Interviewer: An exposed phenylalanine on the target, a chalcone isomerase domain-containing protein from Catenovulum maritimum, has several side chains of a helical minibinder gathered around it.

The target is: MLFCGFFTFSCIAQPSIQPLESLKKLGEGQMDFLFWSVYKAEFFIPSELDISTQKPSEIITSYPQALKITYLRDISKQDLIQATLDQWQQIGVTPKNLDAWLIQLNVIWPDIKKGDQLVLKVNRSQQSQFYFKAKSANRLELIGTIDDVSFGPTFSAIWLSEKTTRPELRKQLLKIK

The starting binder is: NSLEKIRAFERELMPLLEEFLEAAKNGDKEKMREVIKKVEELVEEYGGAYMILSATPEFIESPTYKRAAKAMKEFLASE

Folding the sequences together gives this model.
Amino acid sequence: MLFCGFFTFSCIAQPSIQPLESLKKLGEGQMDFLFWSVYKAEFFIPSELDISTQKPSEIITSYPQALKITYLRDISKQDLIQATLDQWQQIGVTPKNLDAWLIQLNVIWPDIKKGDQLVLKVNRSQQSQFYFKAKSANRLELIGTIDDVSFGPTFSAIWLSEKTTRPELRKQLLKIK
Amino acid sequence: NSLEKIRAFERELMPLLEEFLEAAKNGDKEKMREVIKKVEELVEEYGGAYMILSATPEFIESPTYKRAAKAMKEFLASE
Repeated sequence: MLFCGFFTFSCIAQPSIQPLESLKKLGEGQMDFLFWSVYKAEFFIPSELDISTQKPSEIITSYPQALKITYLRDISKQDLIQATLDQWQQIGVTPKNLDAWLIQLNVIWPDIKKGDQLVLKVNRSQQSQFYFKAKSANRLELIGTIDDVSFGPTFSAIWLSEKTTRPELRKQLLKIK
Repeated sequence: NSLEKIRAFERELMPLLEEFLEAAKNGDKEKMREVIKKVEELVEEYGGAYMILSATPEFIESPTYKRAAKAMKEFLASE
């Protein structure tokens, strides 16, 4: 018993959840250094969000959302963490749980190779989920979660805050004229 | 410390950018290739310091950086 109905449905592989499925891309930009492309960034918002009625500040706090970075050069995890710390300092952000967050990022983040993708998704509960895709892989995979609801907005501020060190990239990500 | 590393990288990089601009002014393509190779080596030597400078407004808005970046992109596209 259990079975042609149950067995047949139970034998079907469950679909994997991809972090961007319910989202739409709002904007994208690229970070360069001299003649290199360093990374491409893409910002995703809820598919149902009507941006024609929203200010940038309202869009930035609309969840779920995601920031996808496609790296165009290798970068070590330690350098990625150091760049994050430097950016928080430059934009005047005081991370609420810095020591805990650094430990968590050191566990979560891999060393990056050219073509790899790292995605921050902030879900409706404001949990932060990191997904990773190596260049050769076919899908994003969840590599870690940070439950502190302040992490996502604090990290995304590097790109999305009015105090960003790259205001043209911010305009591109938010599609501001 | 990492601030000293970033400043040392910038201090070594800026003369190379000026050297490239001078070579480009003179049409000296072999020198332009040599300088690009030195810049590539310097970036590798200093790890992620270039990423921090790429997000530093005082550096990326400087005339020397802007002119060098444009000239290097144009030169490499023509090669």

Designer: That is the target's F33, followed closely by L34, F35 and W36. Every structure and binding effect here is computed, with nothing measured.

Interviewer: The first trial is P to A at position 57 of the binder, where proline rests against the target's T165 in binder helix 4. Is predicted binding weaker or stronger?

Designer: Stronger, by prediction, so the swap is kept. Alanine still touches T165, but the pose shifts: the binder's S2 and I6 reach the target's D86, while its Y50 leaves F33. Removing proline's rigid ring may let the binder settle differently.

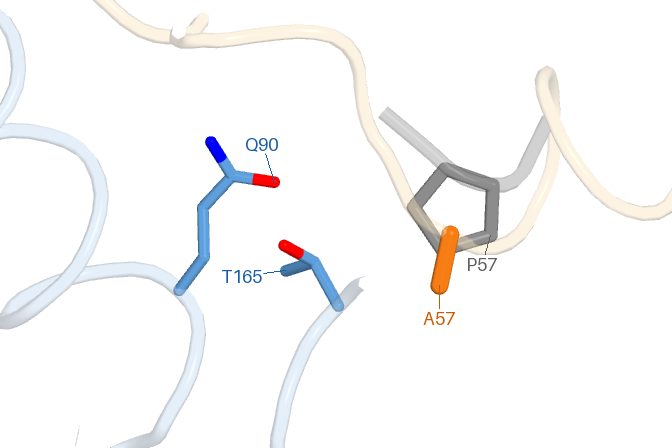
P to A at binder position 57, near Q90 and T165, with the old side chain gray, the new one orange and target residues blue. Only one of the repeated predictions is pictured each time, with dashes for its possible hydrogen bonds; the description keeps to bonds found in a majority of the models.

Interviewer: The binder's L17, in helix 1, leans on the target's L34. Would L to D at position 17 be expected to raise or lower binding against the best design so far?

Designer: Neither, the prediction suggests. Aspartate only grazes L34. Other binder residues cover that leucine, which may explain the tolerance.

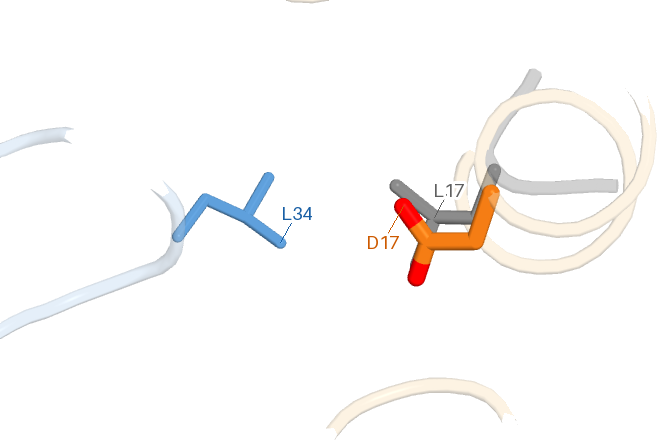
L to D at position 17, beside the target's L34.

Interviewer: Suppose we try A to E at position 57, where alanine meets the target's T165. An upgrade?

Designer: More of a wash, as modelled. Glutamate keeps T165 and reaches the target's P167, with no predicted benefit.

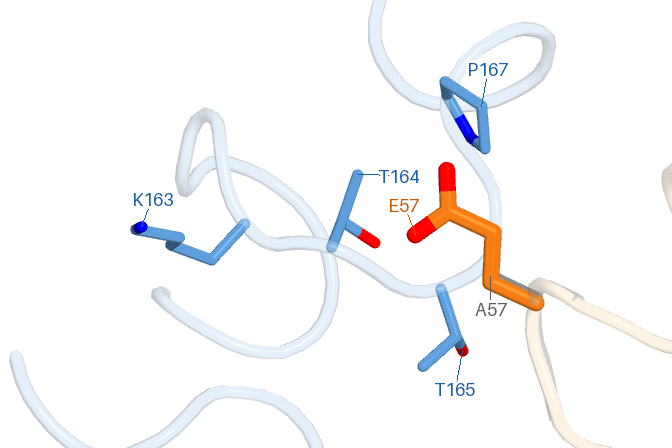
A to E at position 57, with the target's K163, T164, T165 and P167.

Interviewer: In helix 4, the binder's I60 contacts the target's F33 and R166. With I to V at position 60, would modelled binding strengthen?

Designer: It is expected to stay about the same. Valine keeps both partners, so isoleucine's extra carbon seems dispensable.

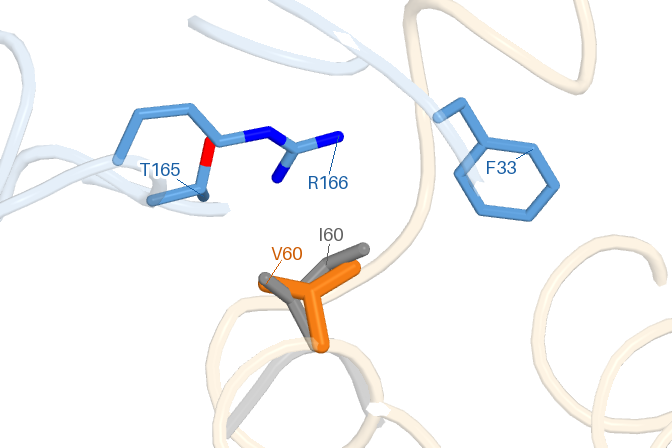
I to V at position 60, with the target's F33, T165 and R166.

Interviewer: The binder's A49, in helix 3, touches the target's I75. Is A to P at position 49 predicted to be affinity-enhancing, reducing or neutral?

Designer: Predicted neutral. Proline still meets I75, and probably fits because a helix's first turn accommodates its ring.

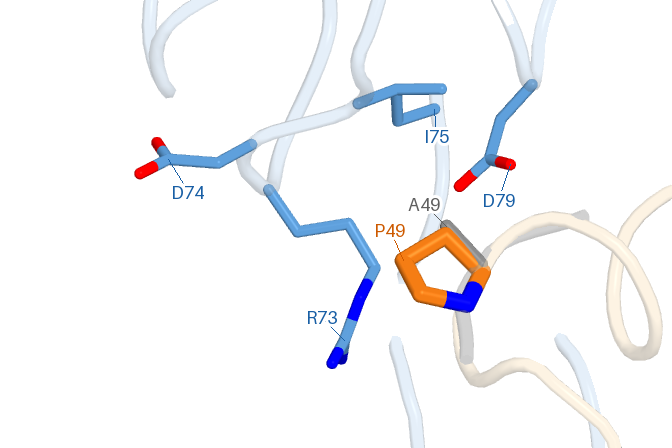
A to P at position 49, with the target's R73, D74, I75 and D79.

Interviewer: Back to the alanine against the target's T165. How does A to I at position 57 stack up?

Designer: Roughly level in the prediction. Isoleucine touches T165 and P167, while the binder's A55 loses a backbone hydrogen bond to the target's R166. Since alanine, glutamate and isoleucine perform alike, the earlier gain probably came from losing proline.

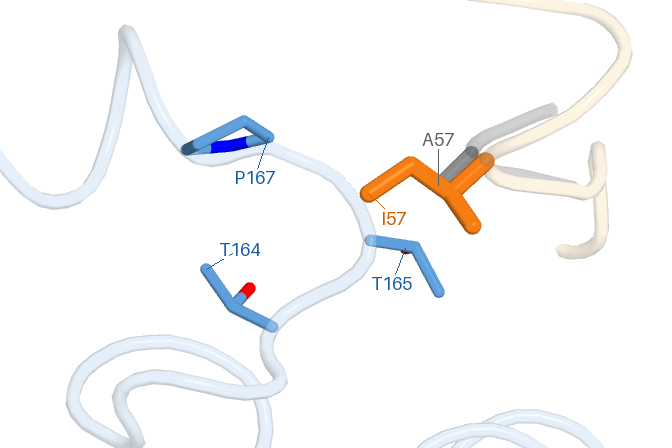
A to I at position 57, with the target's T164, T165 and P167.

Interviewer: The binder's I6, in helix 1, lies against the target's D86. With I to V at position 6, is computed binding weaker or stronger?

Designer: Neither, as computed. Valine hardly reaches D86, though the binder's L3 picks up the target's Q89. A greasy contact with a charged residue may be worth little.

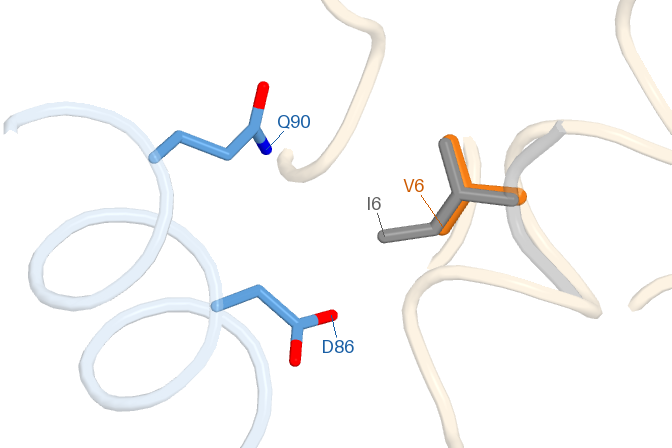
I to V at position 6, near the target's D86 and Q90.

Interviewer: In helix 2, the binder's V43 sits on the target's W36. Is V to T at position 43 predicted to raise or lower binding?

Designer: It is expected to leave it unchanged. Threonine has nearly valine's shape and stays on W36, although A55 again loses its bond to the target's R166.

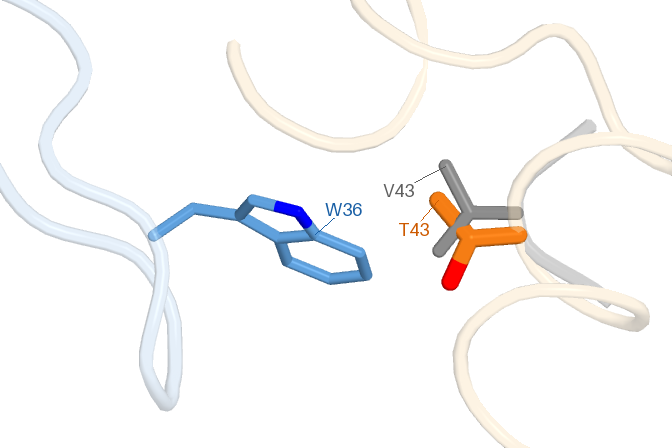
V to T at position 43, beside the target's W36.

Interviewer: Suppose the isoleucine against the target's D86 changes another way, I to R at position 6. An upgrade?

Designer: The model calls it even. Opposite charges might attract, but arginine only brushes D86 and forms no salt bridge. Backbone hydrogen bonds to the target's Q87 and R166 also drop out, with no evident cost.

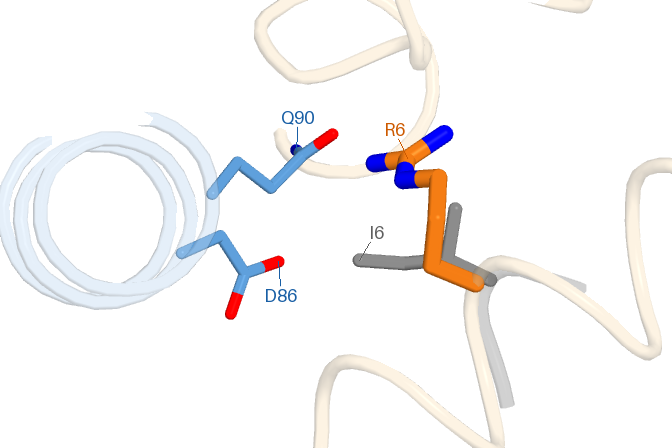
I to R at position 6, near the target's D86 and Q90.

Interviewer: The binder's K5, in helix 1, has no lasting contact with the target. Would K to L at position 5 be expected to strengthen binding?

Designer: No, predicted binding holds steady. Leucine finds no regular partner either.

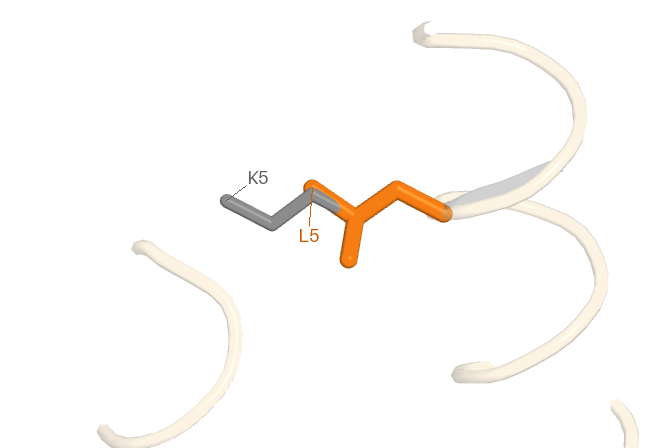
K to L at position 5, with no target residue close enough to draw.

Interviewer: The binder's E40, in helix 2, lies across the target's F35 and W36. How would you categorise E to K at position 40?

Designer: Affinity-neutral, by prediction. Lysine touches the same rings, suggesting that the side chain's carbon stretch matters more than its charge.

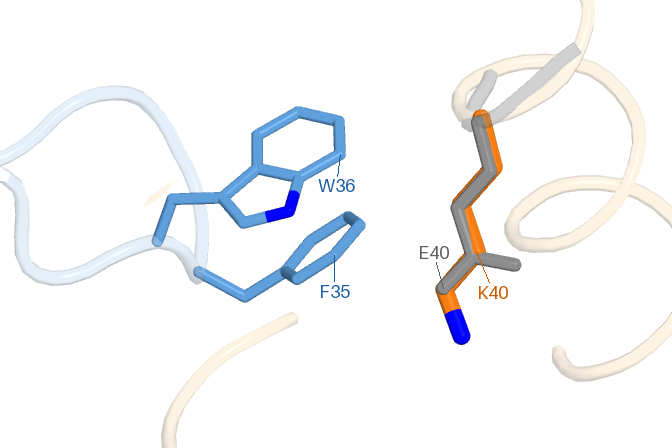
E to K at position 40, with the target's F35 and W36.

Interviewer: In helix 5, the binder's K73 forms a salt bridge with the target's D32. How does K to M at position 73 compare?

Designer: About level, as modelled. Methionine gives up the bridge and rests on the target's F35. Either that compensates or the bridge contributes little.

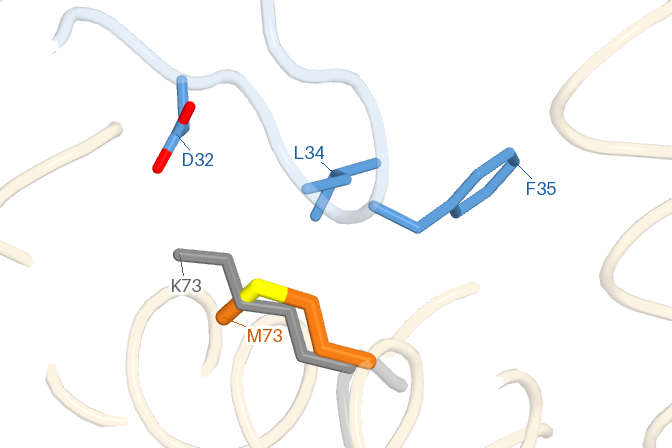
K to M at position 73, with the target's D32, L34 and F35.

Interviewer: Further along that helix, the binder's L76 contacts the target's F35. With L to R at position 76, is modelled binding weaker or stronger?

Designer: Neither is predicted. Arginine stays on F35, its long side chain plausibly standing in for leucine against the ring.

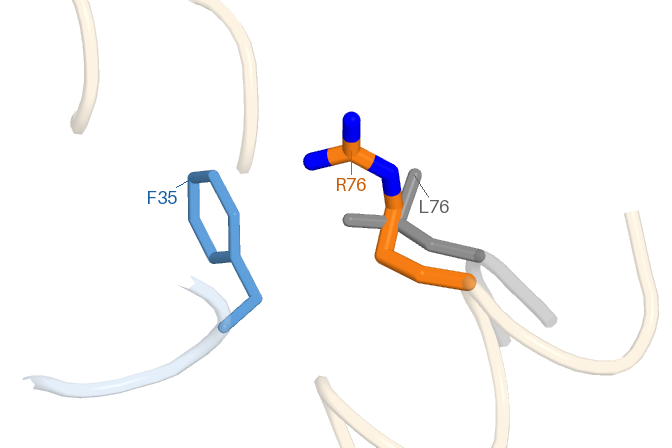
L to R at position 76, beside the target's F35.

Interviewer: The binder's Y50, in helix 3, now lies against the target's D79 and Q82. Would Y to R at position 50 be expected to raise or lower binding?

Designer: It is predicted to raise it, and this becomes the best design so far. Arginine keeps both contacts and adds a salt bridge to the target's D86, while the binder's A49 gains D79. A positive charge seems to suit this acidic helix face, provided it is placed to pair up, which arginine at position 6 was not.

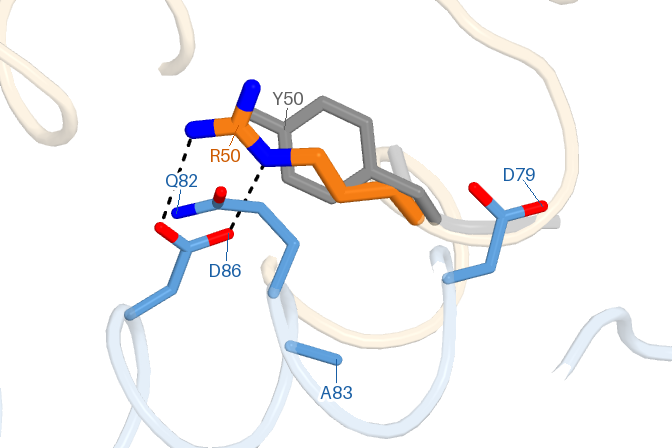
Y to R at position 50, with the target's D79, Q82, A83 and D86.

Interviewer: In that design, A49 touches the target's I75 and D79. Suppose we make it A to Q at position 49. An upgrade?

Designer: A predicted wash. Glutamine keeps both and hydrogen bonds to the target's R73, perhaps merely replacing bonds to water.

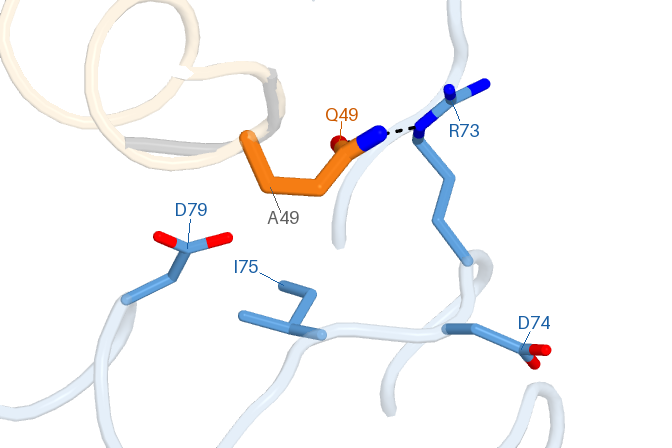
A to Q at position 49, with the target's R73, D74, I75 and D79.

Interviewer: And the leucine against the target's L34: would L to V at position 17 strengthen predicted binding?

Designer: It should stay much the same, the model says. Valine, like aspartate, scarcely reaches L34, so this contact appears optional.

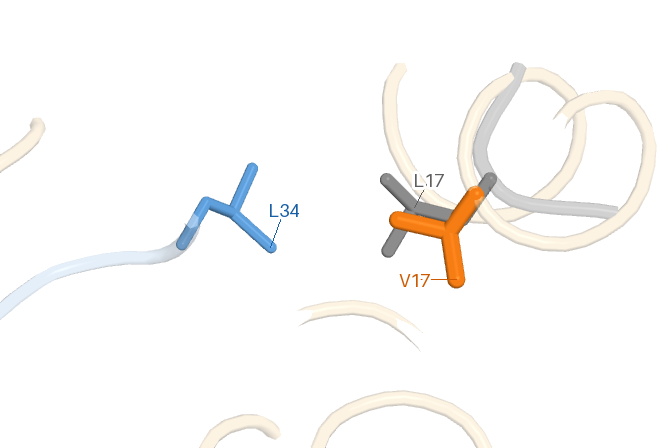
L to V at position 17, beside the target's L34.

Interviewer: Which design comes out best overall?

Designer: The one carrying P to A at position 57 and Y to R at position 50, predicted to bind far better than the start.

Its sequence is: NSLEKIRAFERELMPLLEEFLEAAKNGDKEKMREVIKKVEELVEEYGGARMILSATAEFIESPTYKRAAKAMKEFLASE

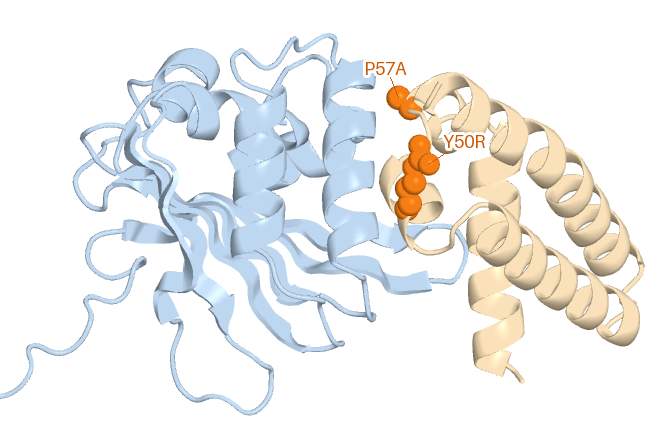
The final complex, target pale blue and binder pale orange, with side chains that differ from the start as orange spheres.

Interviewer: So what does this target want from a binder?

Designer: The predictions favor hydrophobic and aromatic cover for its F33 to W36 stretch. The binder's F9, L13, I52, F59 and Y65 surround F33, M72 lies on L34 and F35, and I36 and V39 meet F35 and W36. No trial swaps these, so their importance is inferred from contacts. On the target's helix, the models favor arginine at binder position 50, paired with D86, which the binder's S2 and S54 also hydrogen bond.

Positions 40, 43, 73 and 76 accept varied chemistry that still lies against the target's rings, while 6, 17 and 49 tolerate every swap tried. Avoid proline at position 57, and expect little from an added charge or hydrogen bond merely because a partner is nearby.